The binder covered a mostly helical patch on a ClpS core domain-containing adaptor protein from Nitrospirota, a surface that mixed aromatic and aliphatic side chains with polar ones. The binder was a nanobody, numbered here sequentially rather than by an antibody scheme. All structures and outcomes were computed, and none was measured by experiment.

Target: MGPGTKTAERTRDSSYVVEPWNVILLNDEWHTFNEVILQLIKATRCSSKKASDIAWEVHTRGEAICYTGPKERCEHVAVILKEIDLGFRIERMA

Starting nanobody: QVQLVETGGGLVQPGGSLRLSCTASGFTIINLIATWYRQAPGKQRELVAVIVPDGDSTNYTDSVRGRFTISRDNTKNMVYLQMNSLKPEDTAVYYCNVGPVTSWGQGTQVTVSS

The predicted pose of the binder on its target:
């Protein structure tokens, strides 16, 4: 009988859990509501309804989470938001 | 050639109603998001309402929720704002904005006065 027990459980302990990250869109007074919505759809591929709801929350509360996912995906979203100089931050959920 | 023209404003008593219209020309509003803004004298332009392309989702600023209704008629290339239970604080020039259009029309004046 060869060895090889327990390896999978130790590799799955905590070092492989990738916690999601948030992209947080910030309010500004320089873009129209429509410009923000169109860029959100481009960046996140969400529906018009979801983009409108996010933009509305940014307008009323000053900021809102516009995307949640792996860090690399959040960085890609941020690149697209930056194309028209939208303000944002990226932060780990935990 | 691309133009948004707002109409339907006027002088009305408190508690009254008006229906604003926004006519788009030079492009179709199908698949575009439409909004209404307003600007009172000495104040910044503020967002009032938004409607998504198919009309099944709307949002309103808190001060008008329950009193104003945004709607659209894509076949007529028009956006509307039904304003009920008007208050003096609704006095402003009202502007529509559709899709990526960045220019503003002249707007339509709404004056609510006793």
């Amino acid at each position: 009988m060869g060895p090889g027990t327990k390896t999978a459980e130790r590799t799955r302990d905590s070092s492989y859990v990738v916690e999601p990250w948030n992209v947080i869109l910030l309010n500004d007074e320089w873009h129209t509501f429509n410009e923000v919505i169109l860029q959100l759809i481009k960046a996140t591929r969400c529906s018009s309804k979801k983009a409108s709801d996010i933009a509305w929350e940014v307008h009323t509360r000053g900021e809102a989470i516009c995307y949640t996912g792996p860090k690399e995906r959040c960085e890609h979203v941020a690149v697209i938001l930056k194309e028209i100089d939208l303000g944002f931050r990226i932060e780990r959920m935990a | 050639q691309v133009q948004l023209v707002e109409t339907g404003g006027g002088l009305v008593q408190p508690g009254g109603s008006l229906r604003l219209s926004c006519t788009a020309s030079g492009f179709t509003i199908i698949n575009l998001i439409a909004t209404w803004y307003r600007q009172a004298p000495g104040k910044q332009r503020e967002l009032v309402a938004v409607i998504v392309p198919d009309g099944d989702s709307t949002n309103y600023t808190d001060s008008v929720r329950g009193r104003f209704t945004i709607s659209r008629d894509n076949t007529k290339n028009m956006v509307y704002l039904q304003m009920n239970s008007l208050k003096p604080e609704d006095t402003a020039v009202y502007y529509c904005n559709v899709g990526p259009v960045t220019s503003w029309g002249q707007g339509t004046q709404v004056t609510v006065s006793s």

At the start, binder L47 and V50 rested against target F33 and W56, while binder I33, Y37, N97 and G99 hydrogen-bonded to target F33 or N34. Each round mutated the baseline, meaning the best design so far.

## Round 1: I33V and A34S

Here is the call for I33V with A34S: predicted binding was up. In CDR1, the smaller valine kept isoleucine's backbone hydrogen bond to target N34 and its packing against N34 and I37. Binder position 34 made no steady contact either way, and binder N59 lost its hydrogen bond to target D53. The contacts did not explain the gain, but the pair became the baseline.

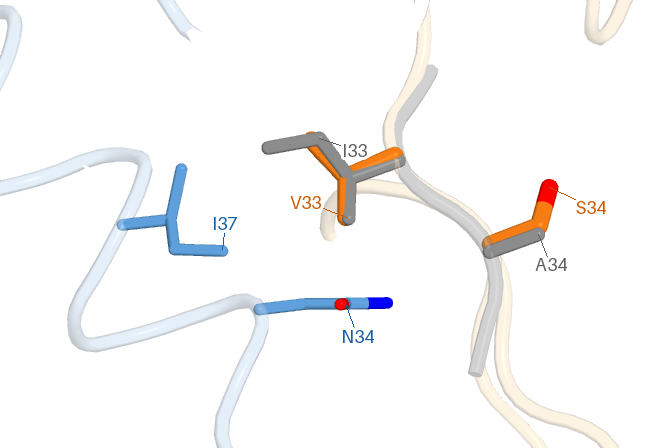
Binder I33V and A34S near target N34 and I37, with old side chains gray, new ones orange and target residues blue. Only one of the repeated predictions is pictured each time, with dashes for its possible hydrogen bonds; a bond that most other predictions lack is treated as absent in the text.

## Round 2: D54K and V98T

The D54K/V98T variant showed essentially unchanged predicted binding and was set aside. In CDR2, aspartate had hydrogen-bonded to target S48 and the K49 backbone, whereas lysine held no steady contact. CDR3 position 98 only grazed target N34 as either residue. Binder V52, G99 and P100 lost contacts, while W104 gained one with target T32. The aspartate's bonds therefore looked dispensable.

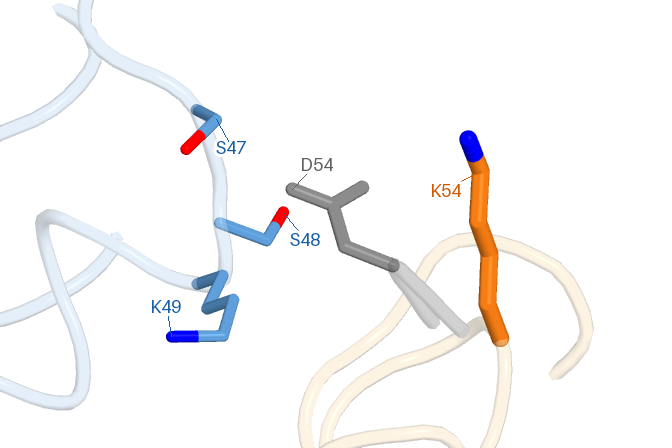
Binder D54K beside target S47, S48 and K49.

## Round 3: V33Q and N59W

Variant V33Q/N59W was annotated as strongly affinity-lowering in the prediction, and was dropped. Binder V33 had lain against target N34 and I37, and CDR2's N59 against target W56, but the variant could not be placed reliably. A polar glutamine beside I37 or a bulky tryptophan beside W56 might have been responsible.

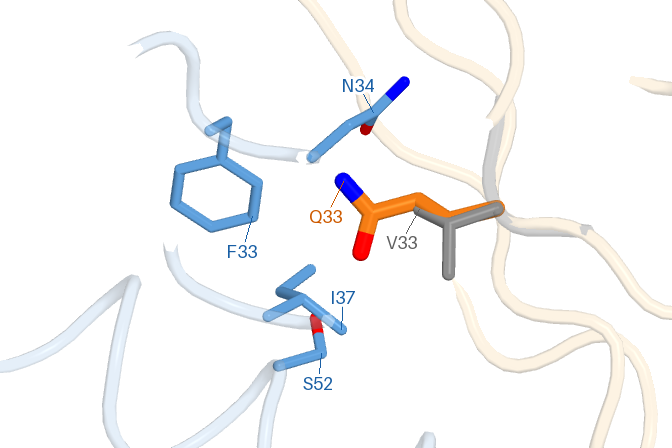
Binder V33Q laid onto the earlier pose, with target F33, N34, I37 and S52.

## Round 4: V50I and T102I

For V50I with T102I, the call was that predicted binding went down, so the baseline stood. CDR2 position 50 still pressed on target F33 and W56, and CDR3 position 102 on target E35. With the same partners throughout, the cause was unclear. Isoleucine may have crowded the aromatic rings, or made a poorer neighbour than threonine for the charged glutamate.

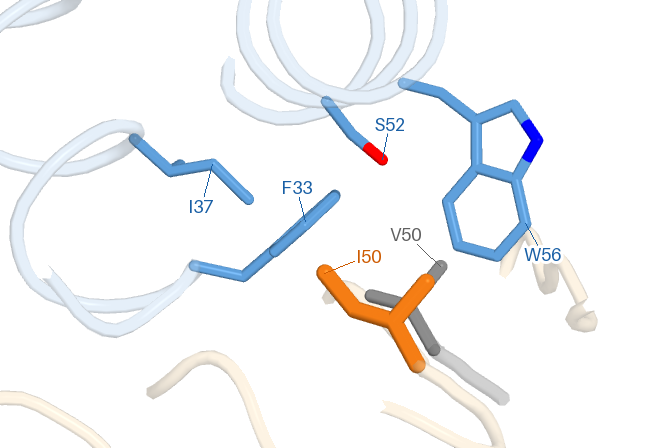
Binder V50I among target F33, I37, S52 and W56.

## Round 5: S57G and N97S

The S57G/N97S variant showed about the same modelled binding and was not kept. Glycine gave up the CDR2 serine's contact with target K49. In CDR3, serine still hydrogen-bonded to target N34, but lacked the backbone bond that asparagine had also made. Together, these losses carried no evident cost.

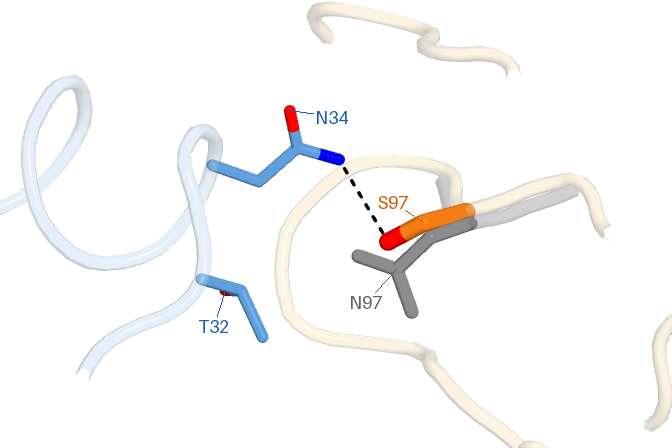
Binder N97S beside target T32 and N34.

## Round 6: D54L and G99E

Variant D54L/G99E was predicted to be sharply affinity-lowering and was discarded. No reliable binding arrangement emerged. Binder D54 had bonded to target S48 and K49, and the backbone of CDR3's G99 to target N34. Since round 2 had tolerated losing the aspartate, suspicion fell on the glutamate, which put bulk and charge where there had been no side chain.

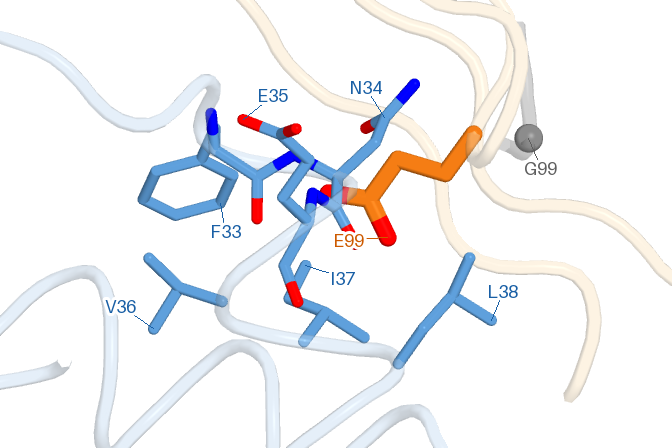
Binder G99E laid onto the earlier pose, with target N34, E35, I37 and L38 among its neighbours.

## Round 7: T28S and V33I

The call for T28S with V33I was flat predicted binding, leaving the baseline in place. CDR1 position 28 stayed clear of the target. Isoleucine at binder position 33 kept valine's contacts and also reached target L38, while binder P53 came away from target S48. Either branched side chain seemed acceptable in this setting.

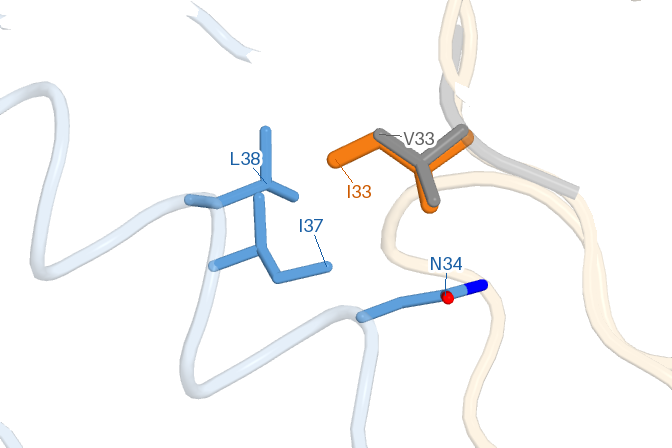
Binder V33I against target N34, I37 and L38.

## Round 8: S57D and G99L

The S57D/G99L variant showed greatly reduced predicted binding and was abandoned. Binder S57 had touched target K49, and binder G99 had bonded to target N34, but the variant found no dependable placement. Aspartate might have suited the nearby lysine. Leucine, like glutamate before it, may have been too large for position 99, although neither was tested alone.

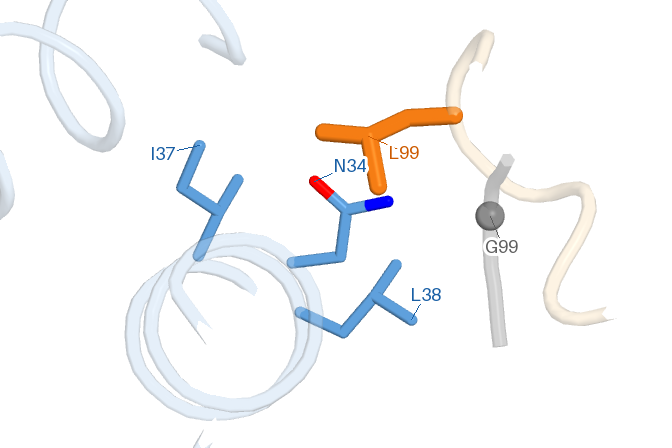
Binder G99L with target N34, I37 and L38.

## Round 9: V33F and N59Y

Variant V33F/N59Y was annotated as affinity-lowering in the model and went no further. Phenylalanine kept contact with target I37 and reached I41 and S48, but lost valine's hold on N34. Tyrosine stayed on target W56, adding contact with S52 and a hydrogen bond to D53. Binder V52 and P53 both left target S48. The larger rings apparently gained new partners by displacing old ones.

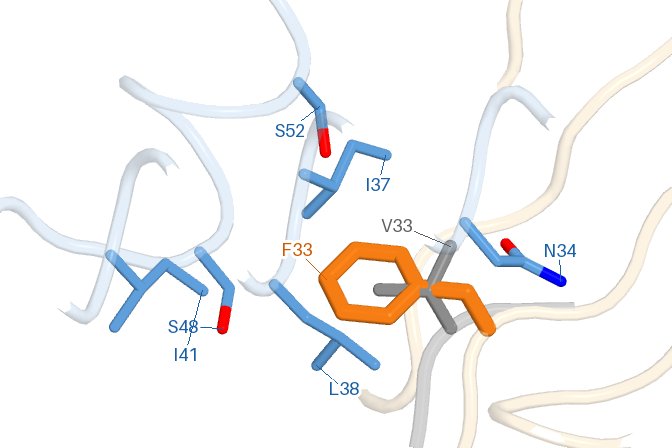
Binder V33F amid target N34, I37, L38, I41, S48 and S52.

## Round 10: I30S and D54T

Here is the call for I30S with D54T: computed binding was up, and the pair became the baseline. CDR1 position 30 had no steady contact before or after. Threonine lost the aspartate's bonds to target S48 and K49. Binder V33 and G99 also lost their backbone bonds to target N34, and binder V52 left S48. These losses could not account for an improvement.

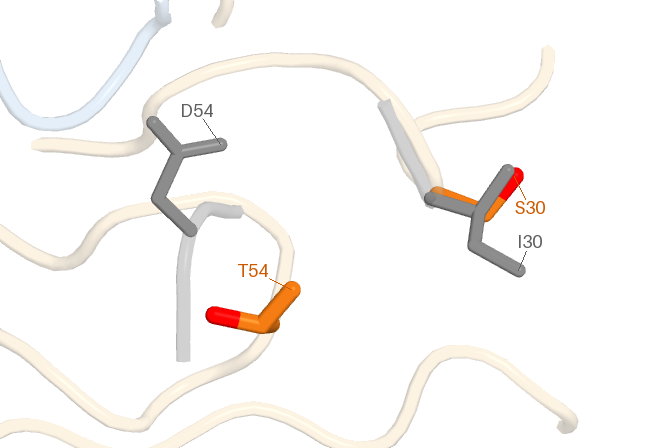
Binder D54T and I30S, with the old binder laid onto the new pose and no target residue close enough to draw.

## Round 11: N59Q and G99A

The N59Q/G99A variant showed reduced predicted binding and was not adopted. Glutamine kept asparagine's packing on target W56 and added a hydrogen bond to it. Alanine pressed against target N34 and L38, which glycine had only brushed, while binder P100 lost L38. Even a methyl group may have been enough to nudge CDR3 out of place.

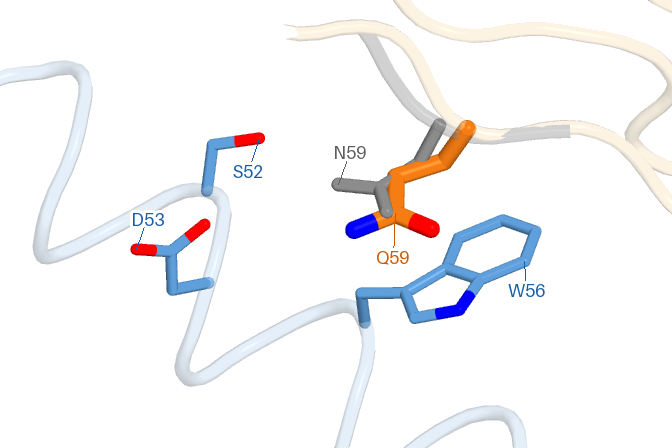
Binder N59Q near target S52, D53 and W56.

## Round 12: S34A and T54D

Variant S34A/T54D was predicted to be affinity-enhancing, and both reversions entered the baseline. Binder S34 had skimmed target N34, whereas alanine made no steady contact, and neither did threonine or aspartate at binder position 54. Binder V33 regained its backbone bond to target N34, a possible indirect benefit. Only I30S and I33V now separated the baseline from the start.

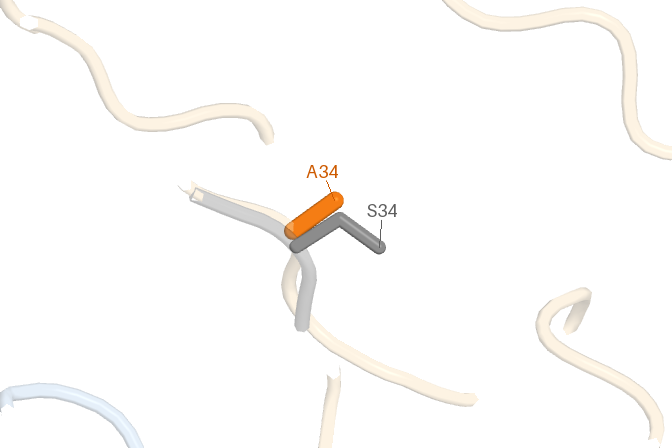
Binder S34A, with no target residue close enough to draw.

## Round 13: V52R and G99N

For V52R with G99N, the call was that predicted binding fell steeply, and the baseline stayed. The model could not settle on a trustworthy complex. CDR2's V52 had rested on target K49, so arginine would have brought like charges together. Asparagine may also have crowded target N34 and L38, which binder G99 had just grazed.

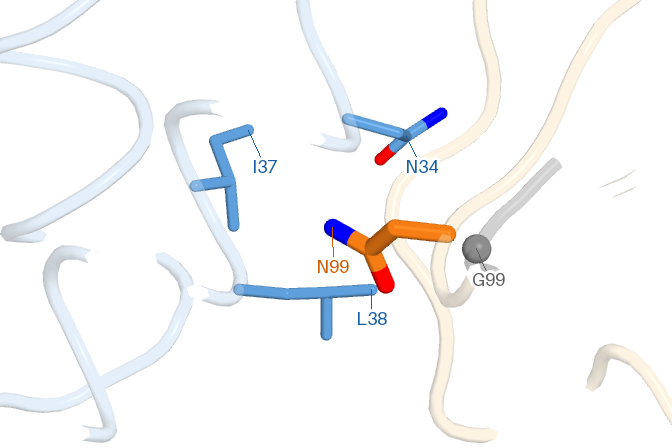
Binder G99N laid onto the earlier pose, with target N34, I37 and L38.

## Round 14: N31L and V50M

The N31L/V50M variant showed much weaker predicted binding and was dropped. CDR1 position 31 traded a glancing contact with target S48 for one with N34. Methionine kept valine's partners, target F33 and W56, and reached S52, but the nanobody shifted. Binder N59 gained a bond to target D53, while binder Y37 lost its bond to the F33 backbone, N97 its backbone bond to N34, and P53 its contact with S48. As in round 4, position 50 seemed short of room.

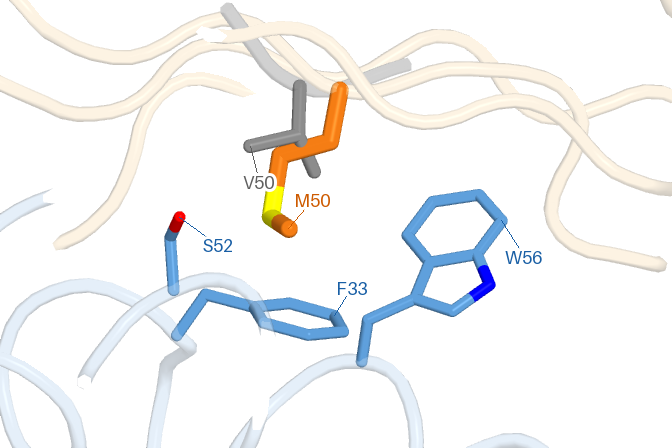
Binder V50M against target F33, S52 and W56.

## Round 15: L32T and G55D

Variant L32T/G55D was annotated as affinity-enhancing in the prediction and became the baseline. Neither position had held a steady contact. Now the CDR1 threonine brushed target L38, and the CDR2 aspartate brushed target K49, whose opposite charge may have helped. Binder T35 gained a hydrogen bond to target N34, V52 regained S48, and V33 exchanged I37 for L38. The benefit may have come largely through these neighbours.

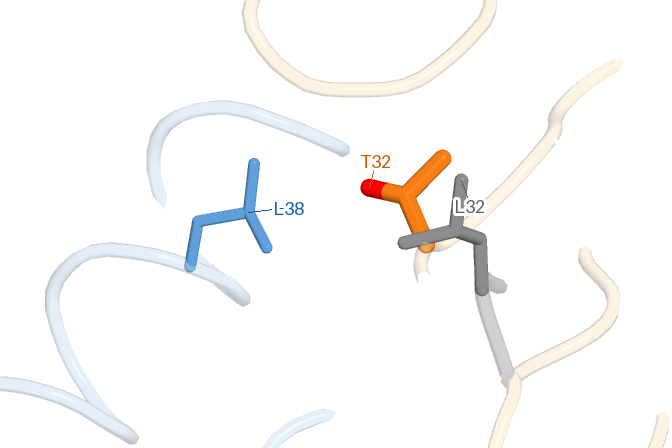
Binder L32T near target L38.

## Round 16: T32S and V33I

The call for T32S with V33I was a large drop in predicted binding, so neither was kept. Serine lost threonine's light touch on target L38. Isoleucine kept valine's packing on target N34 and L38, adding I37 and a backbone bond to N34. Binder V52 gained target K49, but P100 lost L38. Because V33I had been tolerated in round 7, the serine or the altered surroundings may have mattered, though the contacts hardly explained so large a fall.

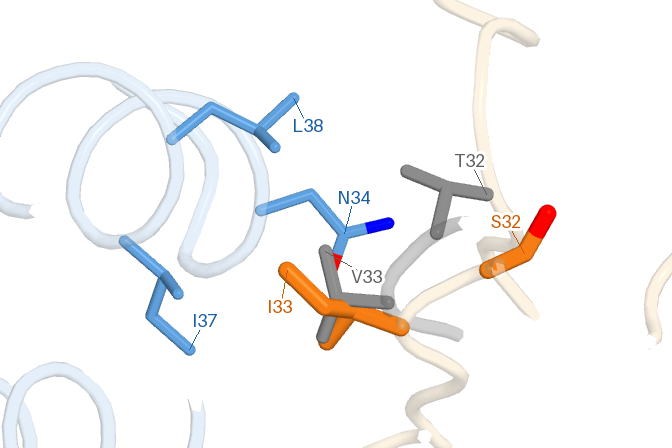
Binder V33I and T32S near target N34, I37 and L38.

## Round 17: S57G and N97L

The S57G/N97L variant showed improved predicted binding and became the baseline. Glycine loosened the contact with target K49. Leucine gave up asparagine's side-chain bond to target N34, kept the backbone bond and packed against target T32. Binder V33 regained target I37, V52 reached S52 and D54 bonded to the K49 backbone, while P53 left S48. S57G had brought no gain alongside N97S, which pointed to leucine's packing, although that earlier baseline differed.

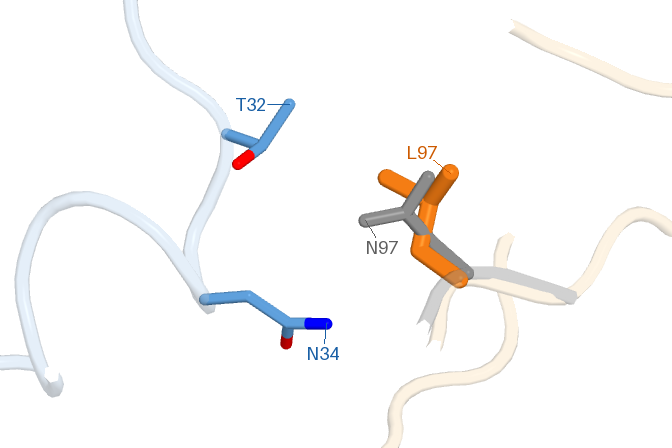
Binder N97L beside target T32 and N34.

## Round 18: V98I and G99D

Variant V98I/G99D was predicted to be affinity-lowering and was set aside. Isoleucine, like valine, only grazed target N34. Aspartate lost glycine's backbone bond to N34 and lay against target L38, a poor partner for a charge. Binder V33 gained a backbone bond to N34, but both it and P100 lost L38, and binder V52 left target S52. Again, a side chain at position 99 seemed to disturb the fit.

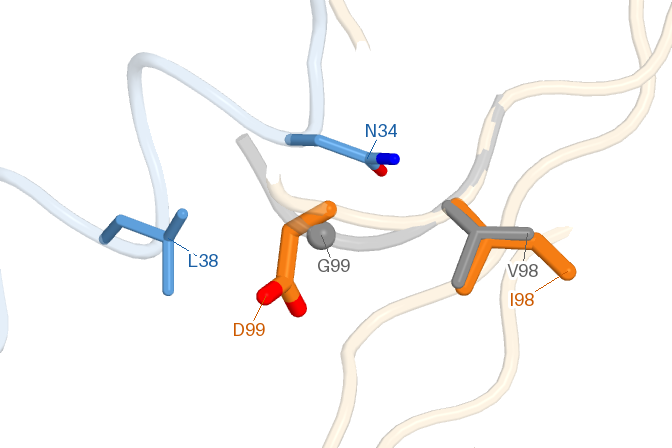
Binder G99D and V98I near target N34 and L38.

## What the predictions favored

The best design came from round 17. It carried I30S, L32T, I33V, G55D, S57G and N97L, with a confidently modelled interface and far better predicted binding than the start.

Final nanobody: QVQLVETGGGLVQPGGSLRLSCTASGFTISNTVATWYRQAPGKQRELVAVIVPDDDGTNYTDSVRGRFTISRDNTKNMVYLQMNSLKPEDTAVYYCLVGPVTSWGQGTQVTVSS

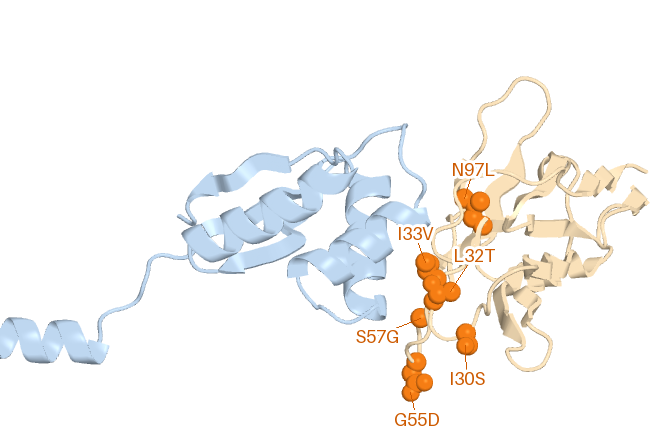
The whole final complex, with the target pale blue, the binder pale orange and side chains that differ from the start as orange spheres.

Mutations always came in pairs, so single-position preferences remained inferences. The predictions favored compact hydrophobic residues over target F33 and W56, supplied by binder L47 and V50, with Y37 bonding to the F33 backbone and a modest asparagine at 59 against W56. Target N34 was the polar anchor, held by binder T35 and the backbones of L97 and G99.

Around that core, the predictions favored a small branched residue at binder position 33 against target I37 and L38, with P100 also on L38, and leucine at 97 against target T32. Near target S48 and K49, binder V52 and aspartates at 54 and 55 fitted well, though position 54 tolerated some alternatives.

The predictions argued against enlarging binder positions 50 or 59, placing glutamine or phenylalanine at 33, or putting arginine at 52. Most consistently, they favored keeping glycine at 99, since every variant with a side chain there was predicted to bind less well.